Q: The target is a nucleotidyltransferase domain-containing protein from Candidatus Gottesmanbacteria bacterium: MLQKIDIDKKVKNKVLNFAKLLEKSGIKADKIILYGSHVKGKAADYSDIDLCVVSSLFARNSDYYFKKIWHLAAEIDTSLEPIPFTQQELVDKYSTLSYEIRKYGVRII

The starting design is a 72-residue minibinder: SVREMIEELRKMLEEENPNVEEAIEKYQESVRKRDAAFDNGEISFEELEEQDSQLFDLLLIIKKLKKEEEAQ

Predicted starting complex, target first:
Amino acid sequence: MLQKIDIDKKVKNKVLNFAKLLEKSGIKADKIILYGSHVKGKAADYSDIDLCVVSSLFARNSDYYFKKIWHLAAEIDTSLEPIPFTQQELVDKYSTLSYEIRKYGVRII
Amino acid sequence: SVREMIEELRKMLEEENPNVEEAIEKYQESVRKRDAAFDNGEISFEELEEQDSQLFDLLLIIKKLKKEEEAQ
């Protein structure tokens, strides 16, 4: 990151609570990375909180985990929009989303 | 039953002016009760997956309505 972005304390707390719920549900995240409008400093109160959740668990049963982590996130706050990544997907140099996350993302977990 | 809760939520969201906050609460309760029903052996894994898909579709509707409400 070329600069440090201050993340709204309320957003950070939601992500921390989400991480706790994930772990209680058997999904220990290796990383949770905030990206999108909240790291660009343009988020409104109703803006989606875009999260990249990194775990080796997501190498299998990806459709199941995608829905499961969305339901768990919505238990915390419906503005949370998590996507399940493996570390390999995060470093995929041909993915524009992976590039955005690596370039602008702020790691919370 | 969780099936009844999901149908009630669906009907709520089909109303002309649904109460988005109430729908969120009912969605969250439905997810929790679905999880409990599976953990207690009251529903099969196939039923869990079906309800998971239904609740996911309803969540997308809720999120769209919430964004429309806040954009006014």
């Amino acid at each position: 990151m070329l600069q440090k972005i201050d993340i709204d304390k309320k957003v950070k707390n939601k992500v921390l609570n989400f991480a706790k719920l994930l772990e209680k549900s058997g999904i220990k995240a290796d990383k949770i990375i905030l990206y999108g409008s909240h790291v660009k400093g343009k988020a409104a109160d109703y803006s989606d909180i875009d999260l990249c959740v990194v775990s080796s668990l997501f190498a299998r049963n990806s459709d199941y985990y995608f829905k499961k982590i969305w339901h768990l996130a919505a238990e915390i706050d419906t503005s949370l929009e998590p996507i399940p990544f493996t570390q390999q997907e995060l470093v995929d140099k041909y993915s524009t989303l992976s590039y955005e996350i690596r370039k602008y993302g702020v790691r919370i977990i | 039953s969780v099936r009844e809760m999901i149908e009630e939520l669906r009907k709520m969201l089909e109303e002309e002016n649904p109460n988005v906050e109430e729908a969120i609460e009912k969605y969250q309760e439905s997810v929790r009760k679905r999880d409990a029903a599976f953990d207690n052996g009251e529903i099969s894994f196939e039923e869990l997956e079906e309800q998971d898909s239904q609740l996911f579709d309803l969540l997308l509707i809720i999120k769209k309505l919430k964004k429309e409400e806040e954009a006014q």

How does it sit on the target?

A: The structures and outcomes here all come from computation, not from experiment. The binder's second and third helices lie against a target helix and the neighbouring loops and strand. From helix 2, binder I24, Y27, Q28 and R32 reach target H71, A74, E75 and T78. From helix 3, binder D52, S53, F56, L59 and L60 cover target F66, K67, W70, H71 and A74. Farther along, binder K63, K66, K67 and E70 meet a region that includes target Y46, D48, T78 and E81.

Q: As a first step, can the binder's K63M variant out-bind the starting design?

A: No, it is predicted to fall far short. Binder K63 rests against target W70 and E81, forms a salt bridge with E81 and hydrogen-bonds to the backbone of T78. Methionine has no charged amine, so losing those polar links is a plausible cause, though the variant yields no reliable bound structure to inspect. The start remains the running best.

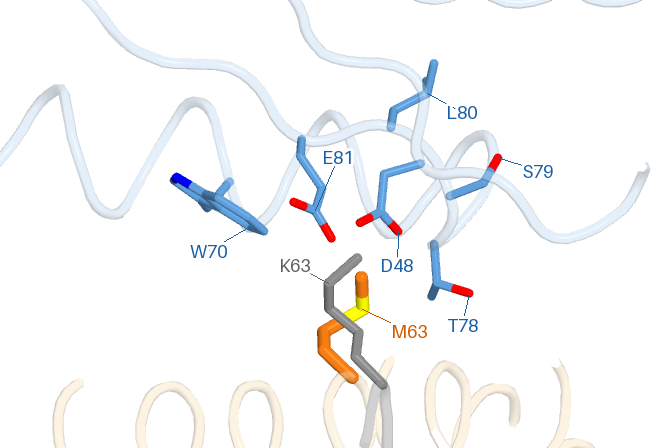
K63M near target W70, T78 and E81, with the old side chain in gray, the new one in orange and target residues in blue. Only one of the repeated predictions is pictured each time, with dashes for its possible hydrogen bonds; the text counts only contacts that most of the models share.

Q: Which direction does binding move with L48Y?

A: Sharply upward, in the prediction. Binder L48, in helix 3, has no consistent target contact, and tyrosine only grazes target Y64. Elsewhere, binder L59 gains contact with target W70, while binder D52 loses its backbone hydrogen bond to target H71. These small shifts do not explain so large a gain. The variant becomes the running best, and Y48 carries forward.

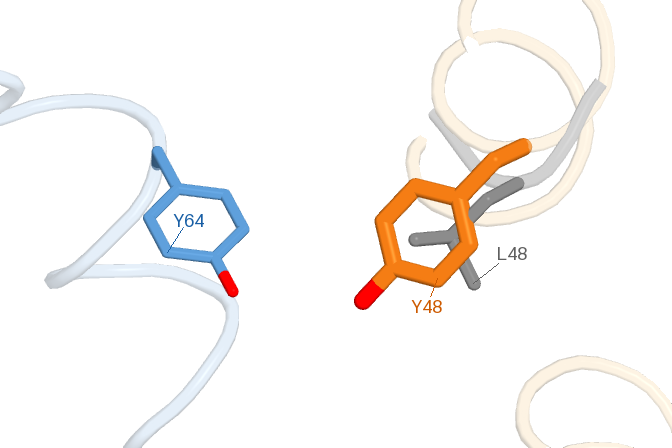
L48Y beside target Y64.

Q: Is F56V an upgrade?

A: No, a large predicted downgrade. Binder F56, in helix 3, nestles against target F66, K67 and W70, whereas valine merely brushes K67 and H71. Binder S53 also loses its hydrogen bond to target K67, and binder K63 trades packing against target E81 for a bond to the L80 backbone. Valine is probably too short to fill the ring's place.

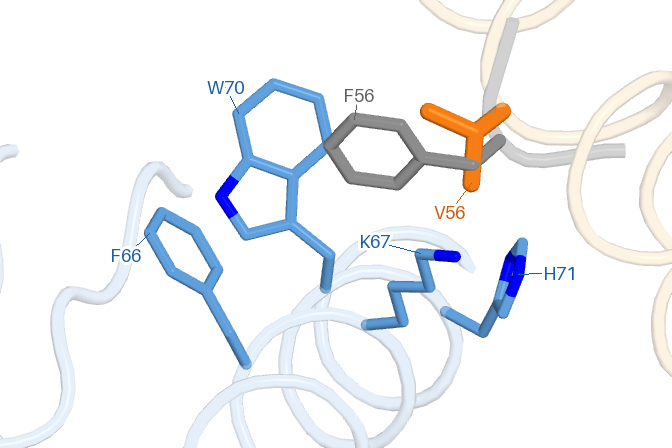
F56V among target F66, K67, W70 and H71.

Q: How would you classify the effect of D52H on affinity: enhancing, neutral or detrimental?

A: Strongly detrimental, as modelled. Binder D52, in helix 3, hydrogen-bonds to target H71. Histidine lies against target Y64, K67, K68 and H71, bonds to the backbones of Y64 and K68, and bonds through its own backbone to H71. Binder Y48 also gains a hydrogen bond to target K68. The added contacts do not account for the loss, though a bulky ring may fit here only at a cost.

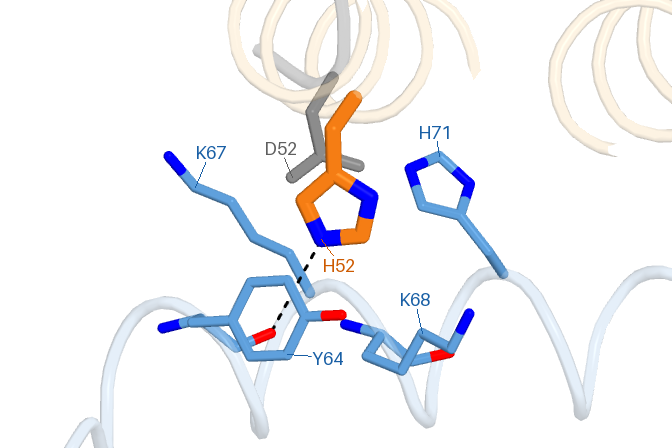
D52H with target Y64, K67, K68 and H71.

Q: Does L59W make this binder stickier to the target?

A: No, it is expected to be much less sticky. Binder L59, in helix 3, touches target W70 and A74. Tryptophan keeps both and reaches target T78, against which binder K66 now also settles. No lost contact explains the result; perhaps the large indole is hard to accommodate between the helices.

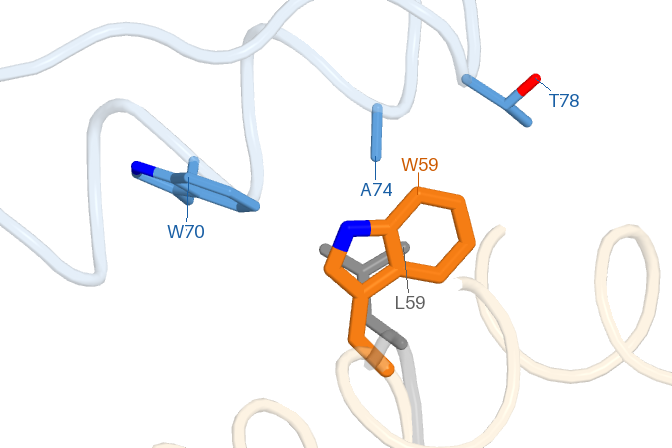
L59W next to target W70, A74 and T78.

Q: What's the verdict on Q28R?

A: Favourable: predicted binding improves. Binder Q28, in helix 2, hydrogen-bonds to the backbone of target A74. Arginine preserves that bond and also lies along target E75, while binder Y48 settles against target Y64. A long, positive side chain plausibly suits this acidic edge of the target helix. R28 joins Y48 in the running best.

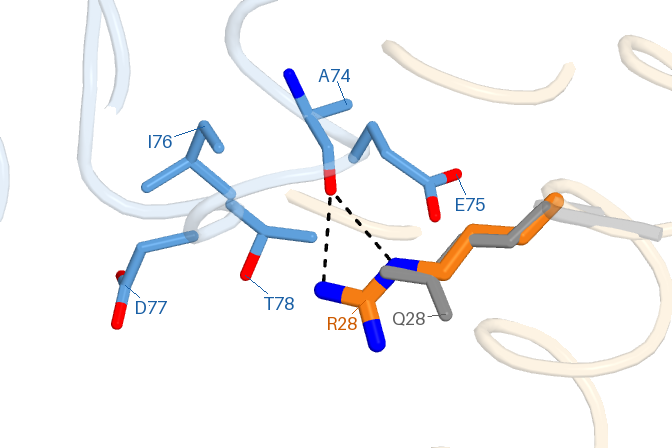
Q28R along the target stretch from A74 to T78.

Q: Can the Y27E variant out-bind the running best?

A: No, its computed binding falls far short. Binder Y27, in helix 2, hydrogen-bonds to target H71 and presses against H71 and A74. With glutamate, the binder cannot be placed on the target with confidence, so its contacts are unknown. Exchanging a broad aromatic surface for a negative charge probably removes an important support.

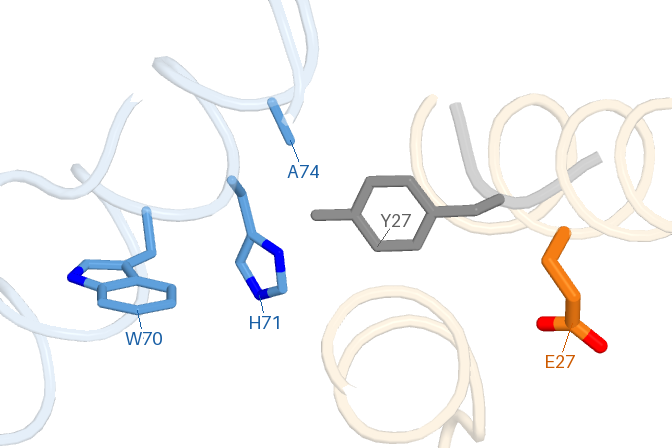
Y27E laid onto the earlier design's pose, near target W70, H71 and A74.

Q: Which way does binding move with F56Q?

A: Steeply downward, by prediction. Of the phenylalanine's partners, target F66, K67 and W70, glutamine retains only K67. Binder Y48 and K63 also lose their packing against target Y64 and E81, respectively, and binder S53 loses its hydrogen bond. A flexible polar amide seems a poor match for this aromatic patch.

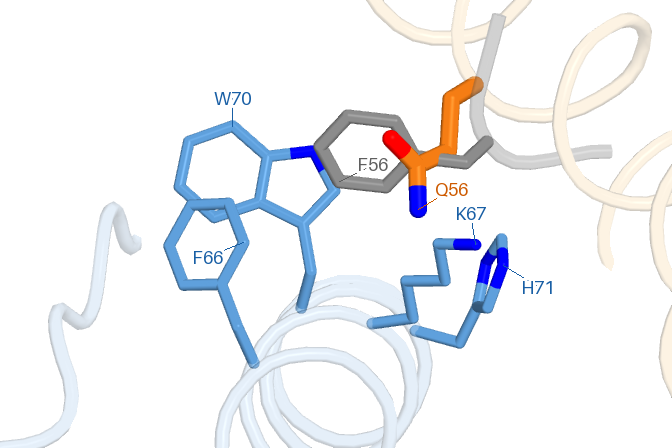
F56Q facing target F66, K67, W70 and H71.

Q: Is F56Y an upgrade?

A: No, a predicted downgrade, though a milder one than valine or glutamine. Tyrosine meets target F66, K67 and W70 just as phenylalanine does, so the contacts leave the loss unexplained. One possibility is that the added hydroxyl gives up water without finding a hydrogen-bond partner. The binder keeps F56.

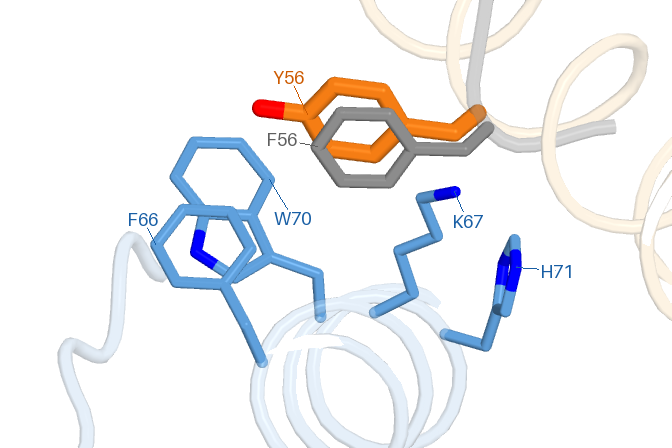
F56Y alongside target F66, K67, W70 and H71.

Q: Is the effect of K66L on affinity enhancing, neutral or detrimental?

A: Neutral, as computed. Binder K66, in helix 3, only skims target T78 in the running best, and leucine does the same. Such a glancing contact apparently gains little from either a charged or a greasy side chain. The substitution is not carried forward.

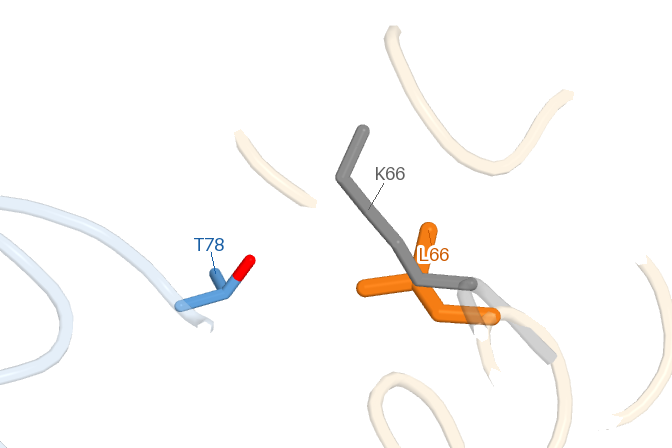
K66L near target T78.

Q: Does Y27M make the binder stickier?

A: No, far less sticky in the prediction. Methionine makes only faint contact with target H71, giving up tyrosine's hydrogen bond and its snug fit against H71 and A74. Binder L59 gains contact with H71, but binder D52 loses its bond to it. Since methionine is uncharged, the trouble with Y27E probably goes beyond charge to the missing tyrosine itself.

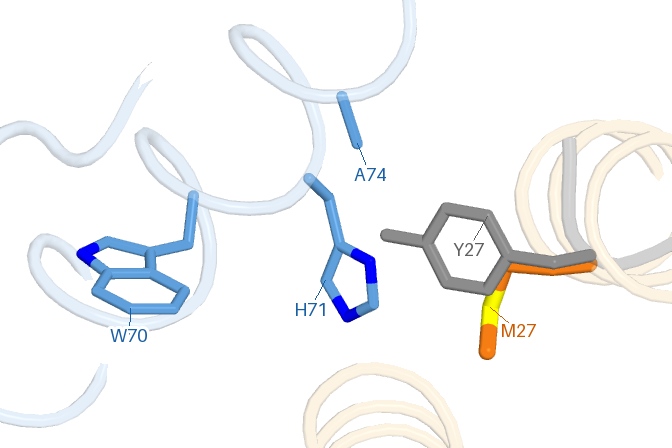
Y27M with target W70, H71 and A74.

Q: What's the verdict on S53A?

A: Neutral. Predicted binding is about unchanged. Binder S53, in helix 3, hydrogen-bonds to target K67, while alanine makes no lasting contact. That bond seems to be worth little, perhaps because water can satisfy a flexible lysine just as well. The running best keeps S53.

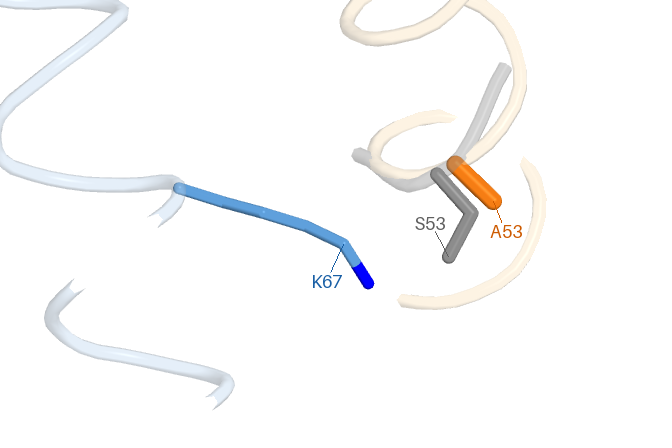
S53A beside target K67.

Q: Can the Y27D variant out-bind the running best?

A: No, it is modelled to fall short by a wide margin. Aspartate still hydrogen-bonds to target H71 but lacks tyrosine's packing against H71 and A74. Although binder L59 now touches H71, binder D52 and S53 lose their hydrogen bonds, and binder R32 loses its salt bridge to target E75. This suggests that a hydrogen bond alone cannot stand in for the ring.

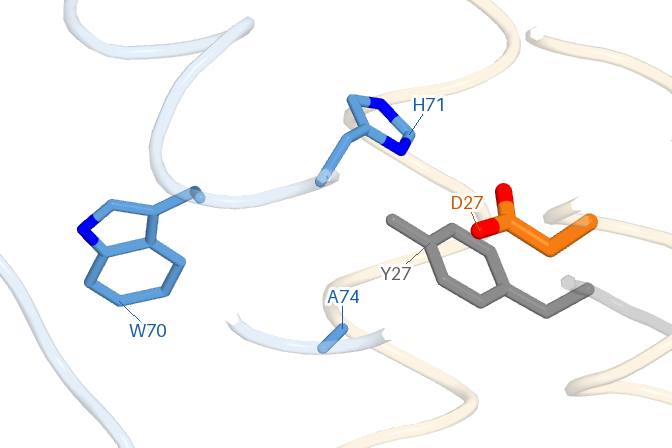
Y27D next to target W70, H71 and A74.

Q: In which direction does D52S move binding?

A: Upward, according to the prediction. Binder D52 leans on target K67 and hydrogen-bonds to target H71. Serine drops the K67 contact and bonds to H71 through both side chain and backbone. Binder F45 gains contact with target Y64, while binder S53 loses its bond to target K67 and binder L59 leaves target W70. A small, neutral hydroxyl may let the helix seat more comfortably. The running best now carries R28, Y48 and S52.

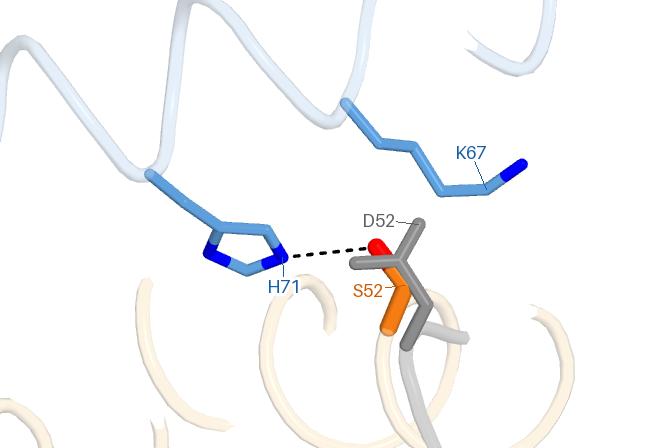
D52S with target K67 and H71.

Q: Is S52L an upgrade?

A: No, a computed downgrade. Leucine keeps the backbone bond to target H71 and spreads over Y64, K67, K68 and H71, but cannot make serine's side-chain bond. Binder Y48 and S53 gain hydrogen bonds, yet helix 2 gives ground: binder R28 and R32 lose their packing and salt bridge, respectively, with target E75, and binder V31 leaves H71. Binder R34 also comes close to the similarly charged target K68. The extra bulk may shift how the binder sits.

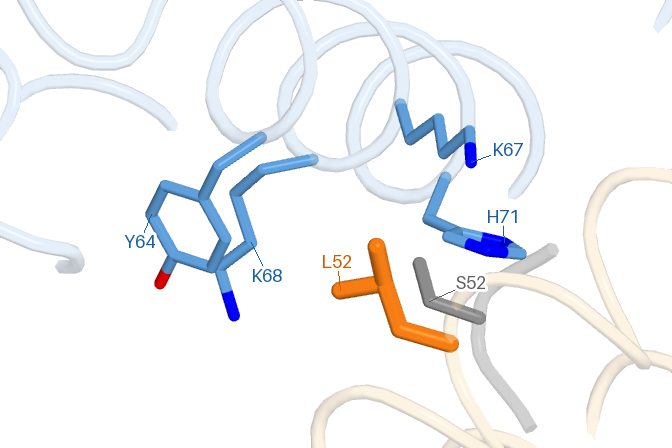
S52L among target Y64, K67, K68 and H71.

Q: How would you classify the S52E step: enhancing, neutral or detrimental?

A: Strongly detrimental to predicted affinity. Glutamate hydrogen-bonds to target H71 and rests against K67 and H71, but serine's backbone bond is gone. Binder F45 and Y48 both lose their packing against target Y64, although binder K63 gains a bond to the target L80 backbone. Together with histidine and leucine, this points to a preference for small side chains here. S52 stays.

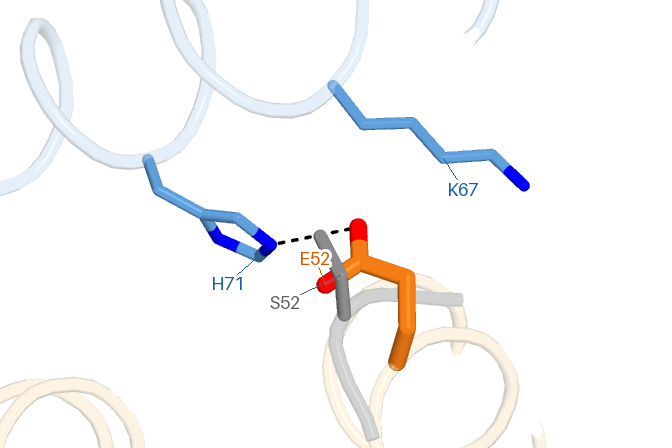
S52E near target K67 and H71.

Q: Which design is best overall?

A: The one carrying Q28R, L48Y and D52S: SVREMIEELRKMLEEENPNVEEAIEKYRESVRKRDAAFDNGEISFEEYEEQSSQLFDLLLIIKKLKKEEEAQ

It is predicted to bind far better than the start, and its interface is modelled with confidence.

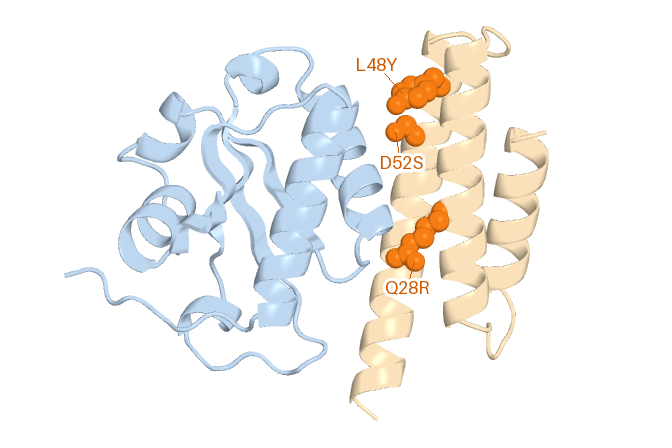
The whole final complex, with the target in pale blue, the binder in pale orange and the side chains from Q28R, L48Y and D52S as orange spheres.

Q: What does this target want from a binder?

A: The predictions favour two aromatic anchors: tyrosine at binder position 27 against target H71 and A74, and phenylalanine at 56 against target F66 and W70. They also favour lysine at binder position 63, which in the final design lies on target W70 and forms salt bridges with D48 and E81.

Around these anchors, the preferred binder residues are arginine at 28 beside target E75, tyrosine at 48 near target Y64, a small polar serine at 52 for target H71, and leucine over tryptophan at 59. Binder positions 53 and 66 look more forgiving, on the evidence of one substitution each.

The predictions argue against removing either anchoring ring, adding a hydroxyl at 56, giving up the charge at 63, or adding bulk at 52 or 59, where larger side chains touch more of the target yet are expected to bind less well.